Scientist: The target is a DUF3499 domain-containing protein from Streptomyces, possibly just one domain of it: MDRQQILDSRDWEPGICFRHPCKGEVSTAHVETIRPPAGGIQDIRACEECVLAMEEERAAARLRLAEGADRAPHGGS

The starting binder is an antibody Fv, numbered sequentially along each chain: VH: EVQLVESGGGLVQPGGSLRLSCAASEFTISSYAMSWVRQAPGKGLEWVSVISTSGTTYYADSVKGRFTISRDSSKNTLYLQMNSLRAEDTAVYYCARDRFPSIFDYWGQGTLVTVSS VL: DIQMTQPPSPLFASVGDRVTITCRASQSINNYLAWYQQKPGKAPKLLIYKASTLESGVPSRFSGSGSETEFTLTISSLQPDDFATYYCQQALSSPATFGQGTKVEIK

A model of the two together, with the target as the first chain:
Amino acid sequence: MDRQQILDSRDWEPGICFRHPCKGEVSTAHVETIRPPAGGIQDIRACEECVLAMEEERAAARLRLAEGADRAPHGGS
Amino acid sequence: EVQLVESGGGLVQPGGSLRLSCAASEFTISSYAMSWVRQAPGKGLEWVSVISTSGTTYYADSVKGRFTISRDSSKNTLYLQMNSLRAEDTAVYYCARDRFPSIFDYWGQGTLVTVSS
Amino acid sequence: DIQMTQPPSPLFASVGDRVTITCRASQSINNYLAWYQQKPGKAPKLLIYKASTLESGVPSRFSGSGSETEFTLTISSLQPDDFATYYCQQALSSPATFGQGTKVEIK
């Protein structure tokens, strides 16, 4: 999935990026829901840069796992 | 190339209804957020409605409760059902493809809706 | 809603002129600003997004600048094809909102 497709697959709204609060209010997408030790539920939102970086890391991790699992003549793609 | 073709415009009396269609080609309509944007004669652009990739719909306050955006993935077509039409709804209606960051990268040719009392 | 304001039309210019069109947002929109060109009887065409990023296929004489609340579209050397109306649009929050347009007319 190319970078534009990754961005277009998300719902964007104004917010503060969890990793880049100094950017101020930018377009953000939901990336995680966590339960902090103090209690409650917190939605983690990320800017474009962070969304793309997280997806690149996930793609790299999938490729490493596929190389370990995909043995010749294994069938599967 | 990507194409968007609107149809269904025409002359209608106040209080009447019309359904606009927008046929898409060269892309899958459900893979993008899709919008209607209108332009009154001699006036600027006004966003009307959007349907997101997940199917969530949003409307401008001026049309909320009267207009309904929808799509039919099997026909690759976007719709705008317009009810309780008013003179101020007179405009050319464009369908547009939304792209991050909330911009309109492809537009149809537009279809004219005239609401005349 | 975020209001977008462009100076009143028309703006008169000659081929070869440097043309500057401004746009002001009622609150900060960071760099989430797009510019569109529209000719009579035609749909708008995207020129610039994220304030300064040129859309593919758009001539390099078009450029954009600004951030927060004040933005500028510049045409470095006006060509005959550039006589049109130009709209800014904020792309940060719903509802998407447009300026009223600036028409560039032949002097």
């Amino acid at each position: 999935m190319d970078r534009q497709q990754i961005l277009d697959s998300r719902d964007w709204e104004p917010g503060i990026c969890f990793r880049h609060p100094c950017k101020g209010e930018v377009s953000t997408a939901h990336v995680e829901t966590i339960r902090p030790p103090a209690g409650g539920i917190q939605d983690i939102r990320a800017c474009e840069e962070c969304v793309l970086a997280m997806e690149e890391e996930r793609a790299a991790a999938r490729l490493r796992l596929a190389e370990g699992a995909d043995r010749a003549p294994h069938g599967g793609s | 190339e990507v194409q968007l073709v609107e149809s269904g415009g025409g002359l209608v009396q106040p209080g009447g209804s019309l359904r606009l269609s927008c046929a898409a080609s060269e892309f899958t309509i459900s893979s993008y957020a899709m919008s209607w944007v209108r332009q009154a004669p001699g006036k600027g652009l006004e966003w009307v409605s959007v349907i997101s990739t997940s199917g969530t719909t949003y409307y401008a306050d001026s049309v909320k409760g009267r207009f309904t955006i929808s799509r039919d993935s099997s026909k690759n077509t976007l719709y705008l059902q317009m009810n309780s039409l008013r003179a101020e709804d007179t405009a050319v209606y464009y369908c547009a493809r939304d792209r991050f960051p909330s911009i309109f990268d492809y537009w149809g040719q537009g279809t004219l809706v005239t609401v005349s009392s | 809603d975020i209001q977008m304001t462009q100076p009143p039309s028309p703006l008169f210019a000659s081929v070869g002129d440097r043309v500057t069109i401004t746009c002001r947002a009622s609150q900060s929109i960071n760099n989430y600003l797009a510019w569109y060109q529209q000719k009579p009887g035609k749909a708008p065409k995207l020129l610039i997004y994220k304030a300064s990023t040129l859309e593919s296929g758009v001539p390099s004489r078009f450029s954009g600048s600004g951030s927060e609340t004040e933005f500028t579209l510049t045409i470095s050397s006006l060509q005959p094809d550039d006589f049109a109306t130009y709209y800014c649009q904020q792309a940060l929050s719903s509802p998407a909102t447009f300026g009223q347009g600036t028409k560039v007319e032949i002097k």

How does it sit?

Colleague: Every structure and binding outcome here is computed rather than measured. In CDR-H3, heavy-chain R99 rests on target Q4, while F100 packs against target L7, W12, S27 and E48 and hydrogen-bonds through its backbone to Q4 and D8. Light-chain Y32, L92 and S93 cover target P14, V26 and S27, and light-chain K50 forms a salt bridge with target E48.

Scientist: Take light-chain N to P at position 30 and L to F at 92. N30 grazes target K23, E25 and V26; L92 rests on P14 and V26. Does this variant hold on as well as before?

Colleague: No, it is predicted to hold on far less well. No reliable pose emerges, so contacts cannot explain why.

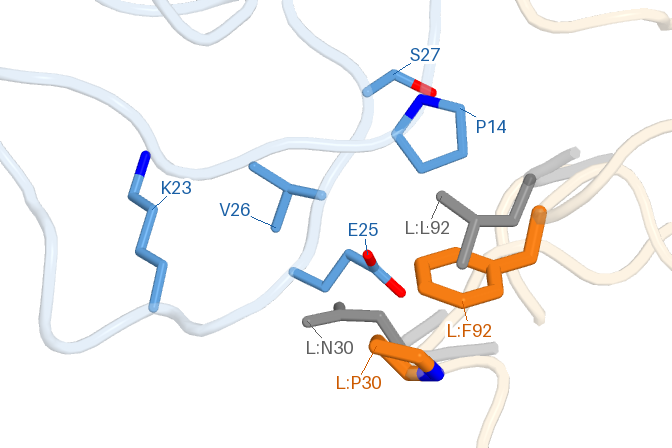
Light-chain N to P at 30 and L to F at 92, overlaid on the earlier pose near target P14, E25 and V26, with old side chains gray, new ones orange and target residues blue. Dashes in these pictures mark polar contacts in a single prediction; the text follows the consensus of the predictions, so the two can differ.

Scientist: Characterise light-chain L to F at position 92 alone, changing that contact with target P14 and V26.

Colleague: Impaired binding is predicted, again without a dependable pose. The larger ring may fit poorly in this version of CDR-L3.

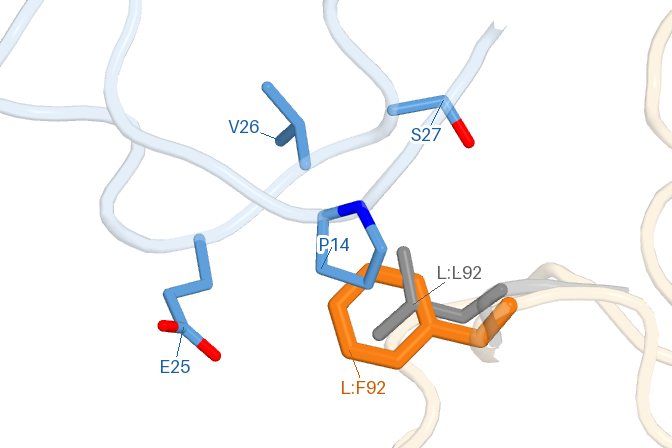
Light-chain L to F at 92, near target P14, E25, V26 and S27.

Scientist: Try heavy-chain Y to H at position 32 and R to H at 99, plus light-chain S to I at 93. The originals brush target D8, rest on Q4 and rest on P14, respectively. Is it stickier?

Colleague: No, far less sticky in the prediction. Its placement is uncertain, and no substitution can be singled out.

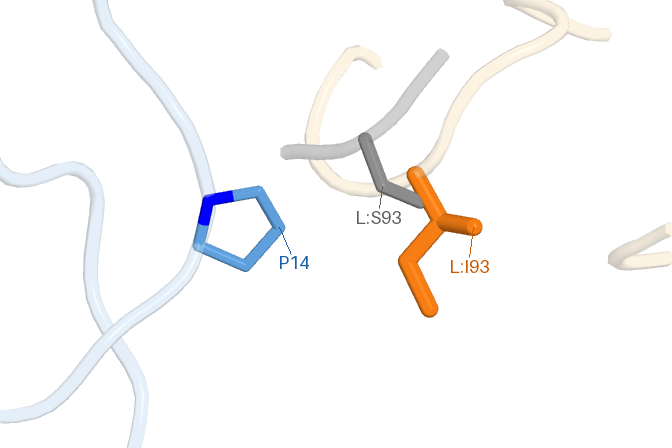
Light-chain S to I at 93, overlaid on the earlier pose beside target P14.

Scientist: Heavy-chain S54 only skims target D11. With S to M there, plus light-chain L to F at position 92 over P14 and V26, how would the binder fare?

Colleague: Likely far worse than the starting design, with no trustworthy pose. The drop exceeds that for F92 alone, so methionine may add trouble beside the charged D11.

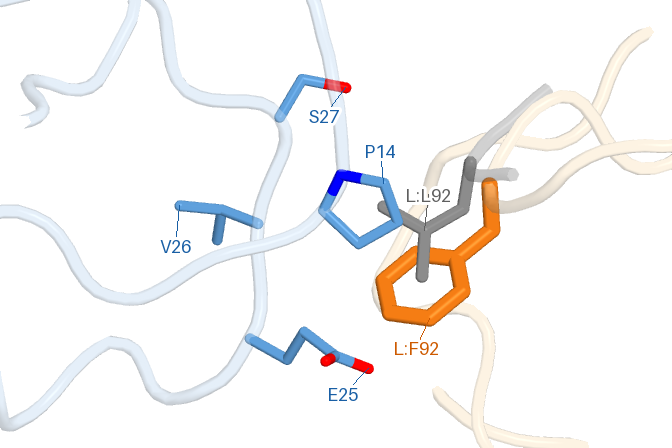
Light-chain L to F at 92, overlaid on the earlier pose near target P14, E25 and V26.

Scientist: Next come heavy-chain D to Q at position 98 and D to H at 105, neither in steady target contact, and light-chain S to K at 93, against target P14. Is that bad news for binding?

Colleague: No, good news: predicted binding rises, making this the current lead. K93 keeps P14 and forms a salt bridge with target E25, and heavy-chain T53 gains a hydrogen bond to target D11. Q98 and H105 make no steady contact. Shedding negative charge may suit this acidic surface, though the credit is shared.

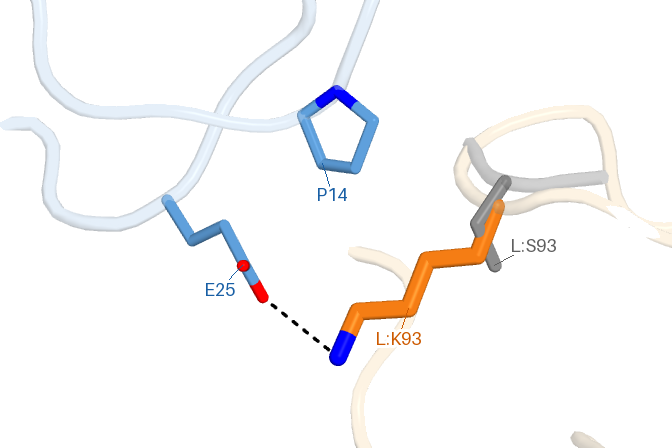
Light-chain S to K at 93, near target P14 and E25.

Scientist: Light-chain Y32 lies against target V26 and S27, hydrogen-bonding to the S27 backbone. Sort Y to E at position 32: stronger binder, weaker binder or no change?

Colleague: A much weaker binder, by prediction, with no convincing pose. Losing the ring and adding negative charge may both hurt here.

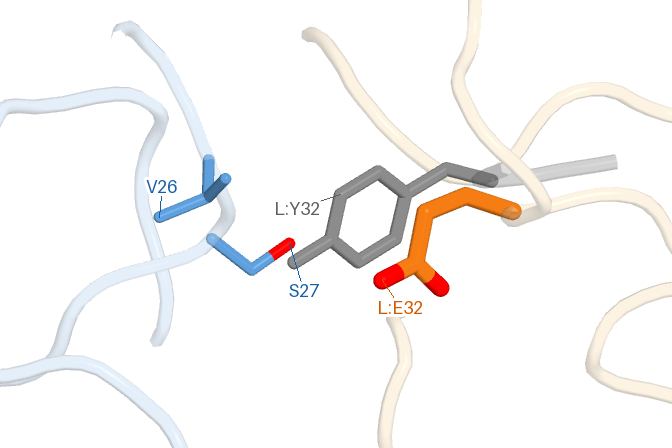
Light-chain Y to E at 32, near target V26 and S27.

Scientist: On the current lead, take light-chain L to F at position 92, over target P14 and V26, with P to T at 95, which has no steady contact. Does it hold on as well?

Colleague: Yes, and even better in the model, so it becomes the current lead. F92 covers target E25 as well as P14 and V26, although light-chain K93 loses its salt bridge. T95 stays off the target. Removing proline, or the previously adopted substitutions, may let the loop accommodate a ring that fared poorly before.

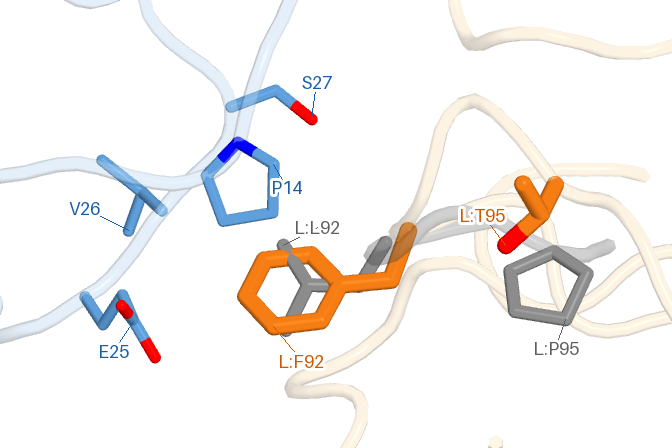
Light-chain L to F at 92 and P to T at 95, with target P14, E25 and V26.

Scientist: Characterise heavy-chain T to P at position 53 with light-chain Y to E at 32 and F to W at 92. T53 hydrogen-bonds to target S9 and D11, Y32 holds V26 and S27, and F92 covers P14, E25 and V26.

Colleague: Predicted binding is essentially unchanged, and the current lead stays. P53 trades hydrogen bonds for packing on target S9 and R10, E32 hydrogen-bonds to S27, and W92 covers the same patch. The contacts don't explain why E32 is tolerated here.

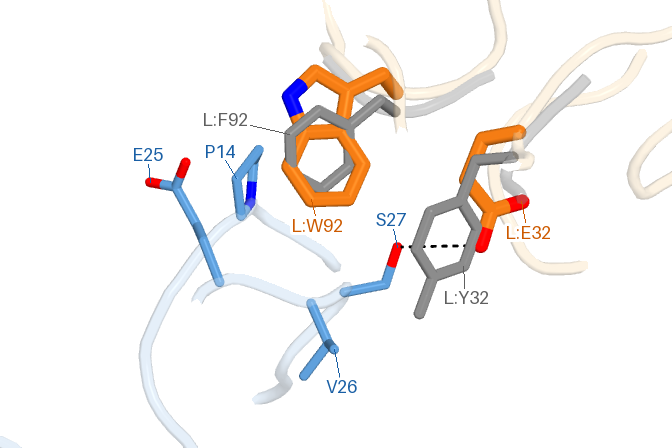
Light-chain F to W at 92 and Y to E at 32, near target P14, V26 and S27.

Scientist: Heavy-chain I103 has no steady target contact. Does I to A at position 103 make the binder stickier?

Colleague: Yes, predicted stickier, and this is now the current lead. A103 stays off the target too, but heavy-chain Q98 gains a hydrogen bond to the target D8 backbone, and heavy-chain Y32 and T53 pack on S9 and D11. Heavy-chain R99 stops packing on D8, and F100 on S27. The smaller side chain probably lets CDR-H3 settle differently.

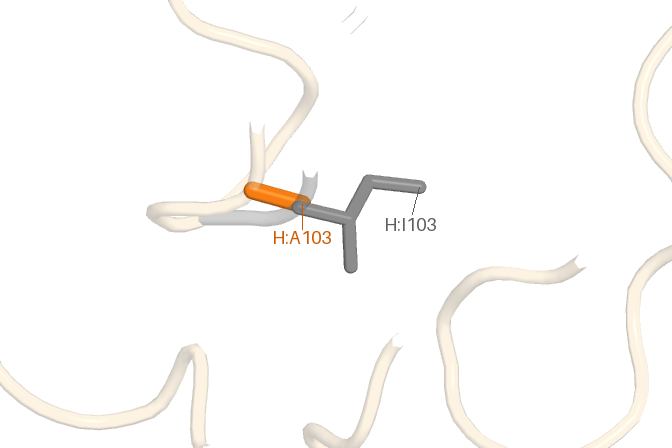
Heavy-chain I to A at 103, with no target residue near enough to draw.

Scientist: Consider heavy-chain S to T at position 31 and Y to F at 32, plus light-chain Y to H at 32. S31 grazes target S9, heavy-chain Y32 rests on D8 and S9, and light-chain Y32 holds V26 and S27. How would that fare?

Colleague: Likely worse than the current lead. T31 and F32 keep their contacts, and heavy-chain R99 regains packing on target D8. Light-chain H32 hydrogen-bonds to S27 but leaves V26, and heavy-chain P101 loses S27. Poorer packing there is a plausible cause, though not isolated.

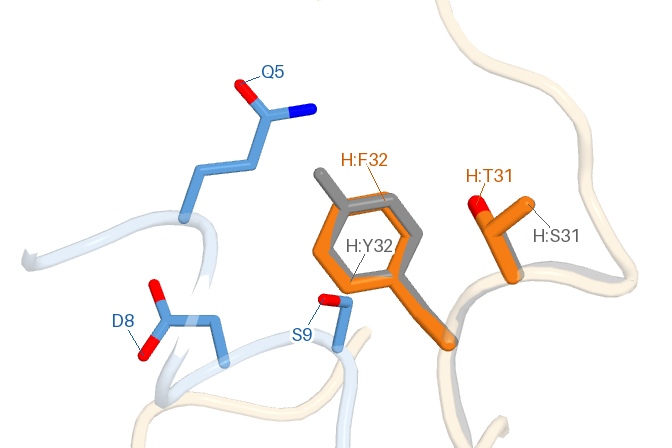
Heavy-chain Y to F at 32 and S to T at 31, near target Q5, D8 and S9.

Scientist: Light-chain N30 just brushes target E25 and V26. Is N to P at position 30, alone, bad news?

Colleague: No, the prediction is neutral, so it isn't carried forward. P30 only grazes E25, suggesting this peripheral position contributes little in the current lead.

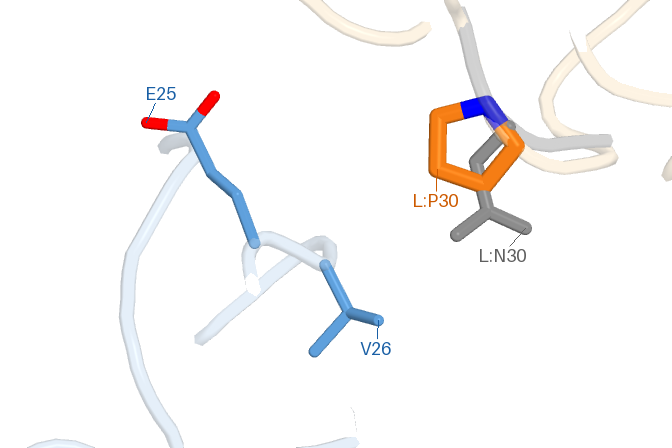
Light-chain N to P at 30, near target E25 and V26.

Scientist: Take light-chain Y to L at position 32, on target V26 and S27, and S to G at 94, which hydrogen-bonds to E13 and the W12 backbone. Stronger, weaker or no change?

Colleague: A weaker binder, as modelled. L32 keeps only packing on S27, G94 loses steady contact, and heavy-chain P101 leaves S27. Light-chain N30 gains a hydrogen bond to the target E25 backbone, apparently too little to make up for the missing hydroxyls and ring.

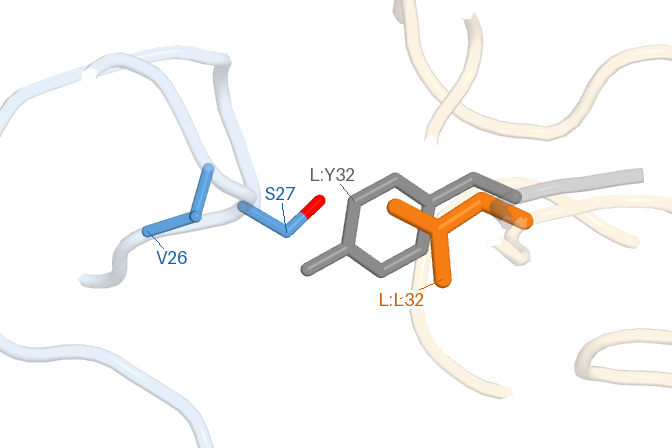
Light-chain Y to L at 32, near target V26 and S27.

Scientist: Now heavy-chain F to V at position 100, which packs on target L7, W12 and E48 and bonds to D8, with light-chain Y to F at 32, on V26 and S27. Does it hold on as well?

Colleague: No, its predicted hold is far weaker. V100 keeps L7, W12 and the backbone bond to D8 but no longer reaches E48. F32 still packs but loses the S27 hydrogen bond. Either the reduced bulk or the missing hydroxyl could be responsible.

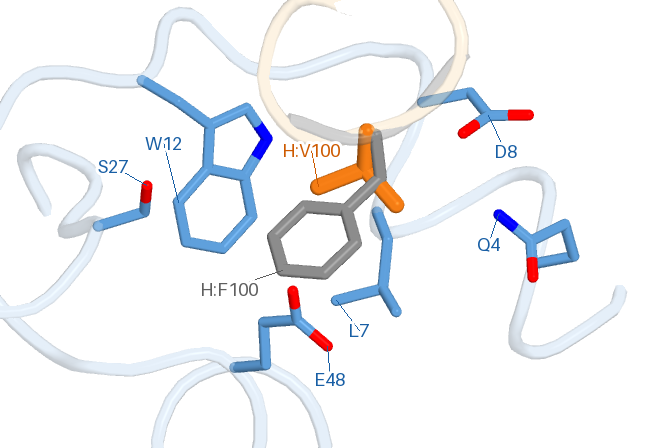
Heavy-chain F to V at 100, among target L7, D8, W12 and E48.

Scientist: Heavy-chain Q98 hydrogen-bonds to the backbone of target D8 and R10; light-chain framework Y49 packs on and hydrogen-bonds to Q4. Characterise Q to L at position 98 with Y to N at 49.

Colleague: Computed binding is about unchanged, so the current lead stands. L98 merely skims D8, N49 has no steady contact, and light-chain N30 gains a hydrogen bond to the target E25 backbone. The lost bonds seem dispensable or compensated.

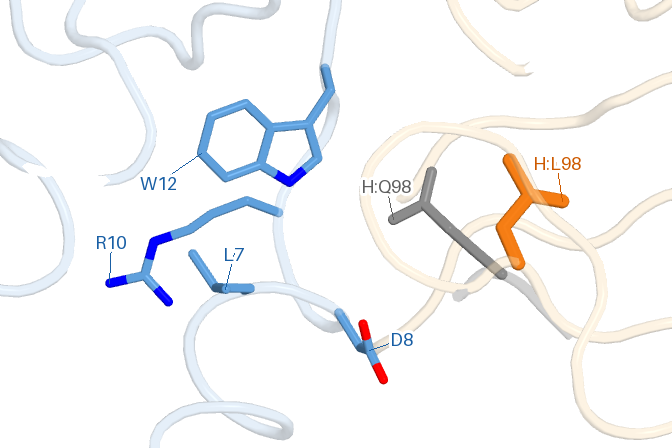
Heavy-chain Q to L at 98, near target D8, R10 and W12.

Scientist: Try heavy-chain S to I at position 52, R to K at 99 and F to Y at 100. S52 rests on target D11, R99 touches Q4 and pairs with D8, and F100 sits against L7, W12 and E48. Stickier?

Colleague: No, predicted about equally sticky, and not adopted. I52 keeps D11, while K99 keeps Q4 but loses the salt bridge. Y100 preserves the ring's contacts and adds a hydrogen bond to E48, which may offset that loss.

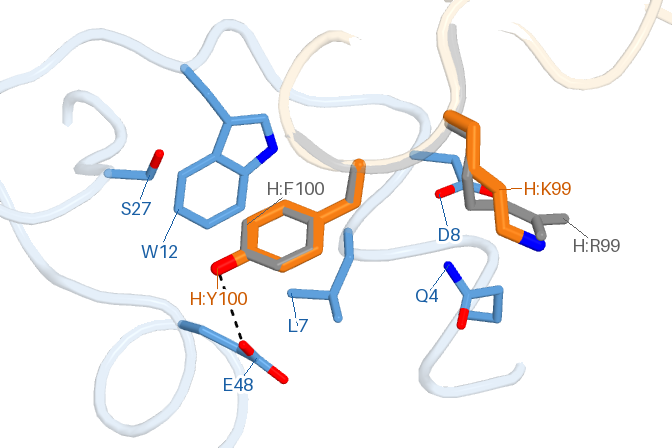
Heavy-chain F to Y at 100 and R to K at 99, near target Q4, D8, W12 and E48.

Scientist: Heavy-chain Y58 hydrogen-bonds to target E13, and P101 packs on W12 and S27. How would Y to H at position 58 with P to H at 101 fare?

Colleague: Likely far worse than the current lead. H58 loses E13, and H101 keeps only S27. Heavy-chain Q98 and light-chain S94 also lose their bonds to the target backbone. Proline may be holding CDR-H3 in shape, though the substitution at 58 could contribute.

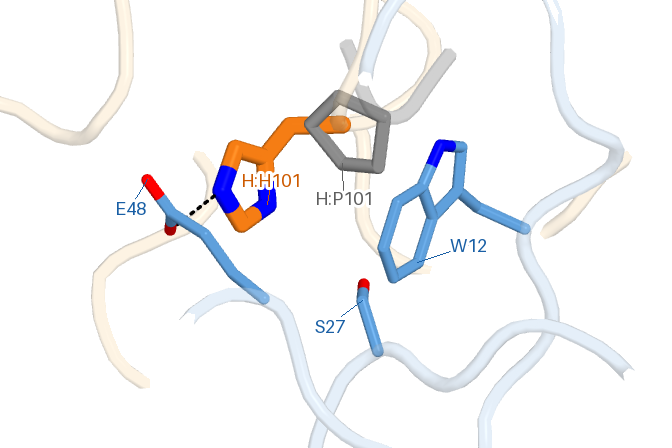
Heavy-chain P to H at 101, near target W12, S27 and E48.

Scientist: What about heavy-chain R to M at position 99, on target Q4 and D8, with P to I at 101, on W12 and S27? Bad news?

Colleague: Yes, predicted binding suffers badly. The uncharged M99 only brushes Q4 and D8, and I101 has no steady contact. Heavy-chain Q98 again loses its bonds, and light-chain Y49 its bond to Q4. That fits a shaping role for proline, though the lost charge may matter too.

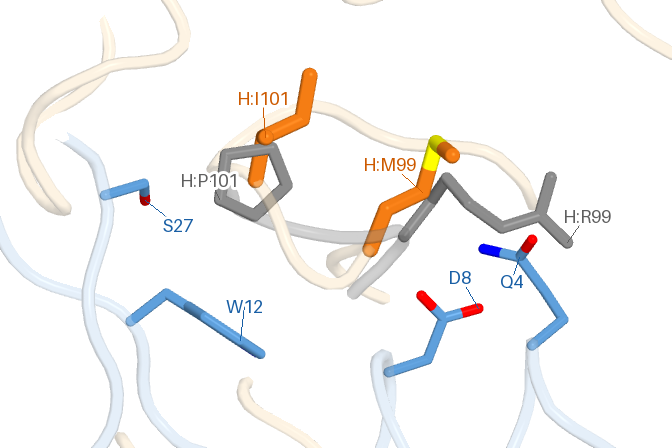
Heavy-chain R to M at 99 and P to I at 101, near target Q4, D8, W12 and S27.

Scientist: Which design is best overall?

Colleague: The one carrying heavy-chain Q98, A103 and H105 with light-chain F92, K93 and T95. It has a confidently modelled interface and is predicted to bind far better than the start: VH: EVQLVESGGGLVQPGGSLRLSCAASEFTISSYAMSWVRQAPGKGLEWVSVISTSGTTYYADSVKGRFTISRDSSKNTLYLQMNSLRAEDTAVYYCARQRFPSAFHYWGQGTLVTVSS VL: DIQMTQPPSPLFASVGDRVTITCRASQSINNYLAWYQQKPGKAPKLLIYKASTLESGVPSRFSGSGSETEFTLTISSLQPDDFATYYCQQAFKSTATFGQGTKVEIK

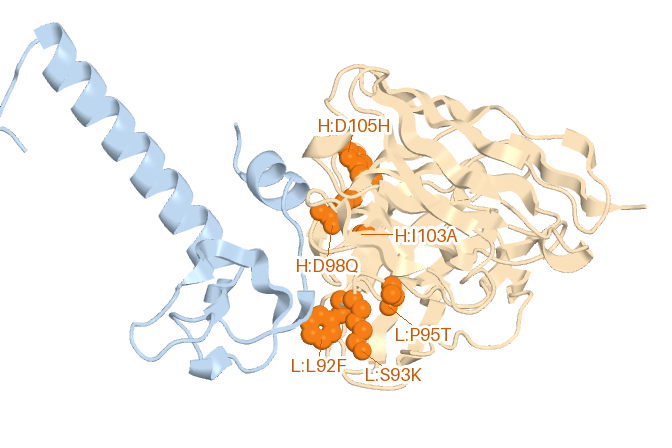
The final complex, target pale blue and binder pale orange, with side chains that differ from the start as orange spheres.

Scientist: So what does this target want from a binder?

Colleague: The predictions favor an aromatic ring at heavy-chain 100 against target L7, W12 and E48, proline at 101 against W12 and S27, a positive side chain at 99 near D8, and a small one at 103. On the light chain, they favor tyrosine at 32, which both covers target V26 and bonds to S27, and an aromatic at 92 over P14, E25 and V26, though only alongside the other adopted substitutions. Hydroxyls at heavy-chain 58 and light-chain 94 serve target E13, and light-chain K50 pairs with E48.

They generally disfavor added negative charge near this acidic surface, shrinking heavy-chain F100 or light-chain Y32, and replacing heavy-chain P101. Most of that evidence comes from combined substitutions, and the same substitution can fare differently as its neighbours change.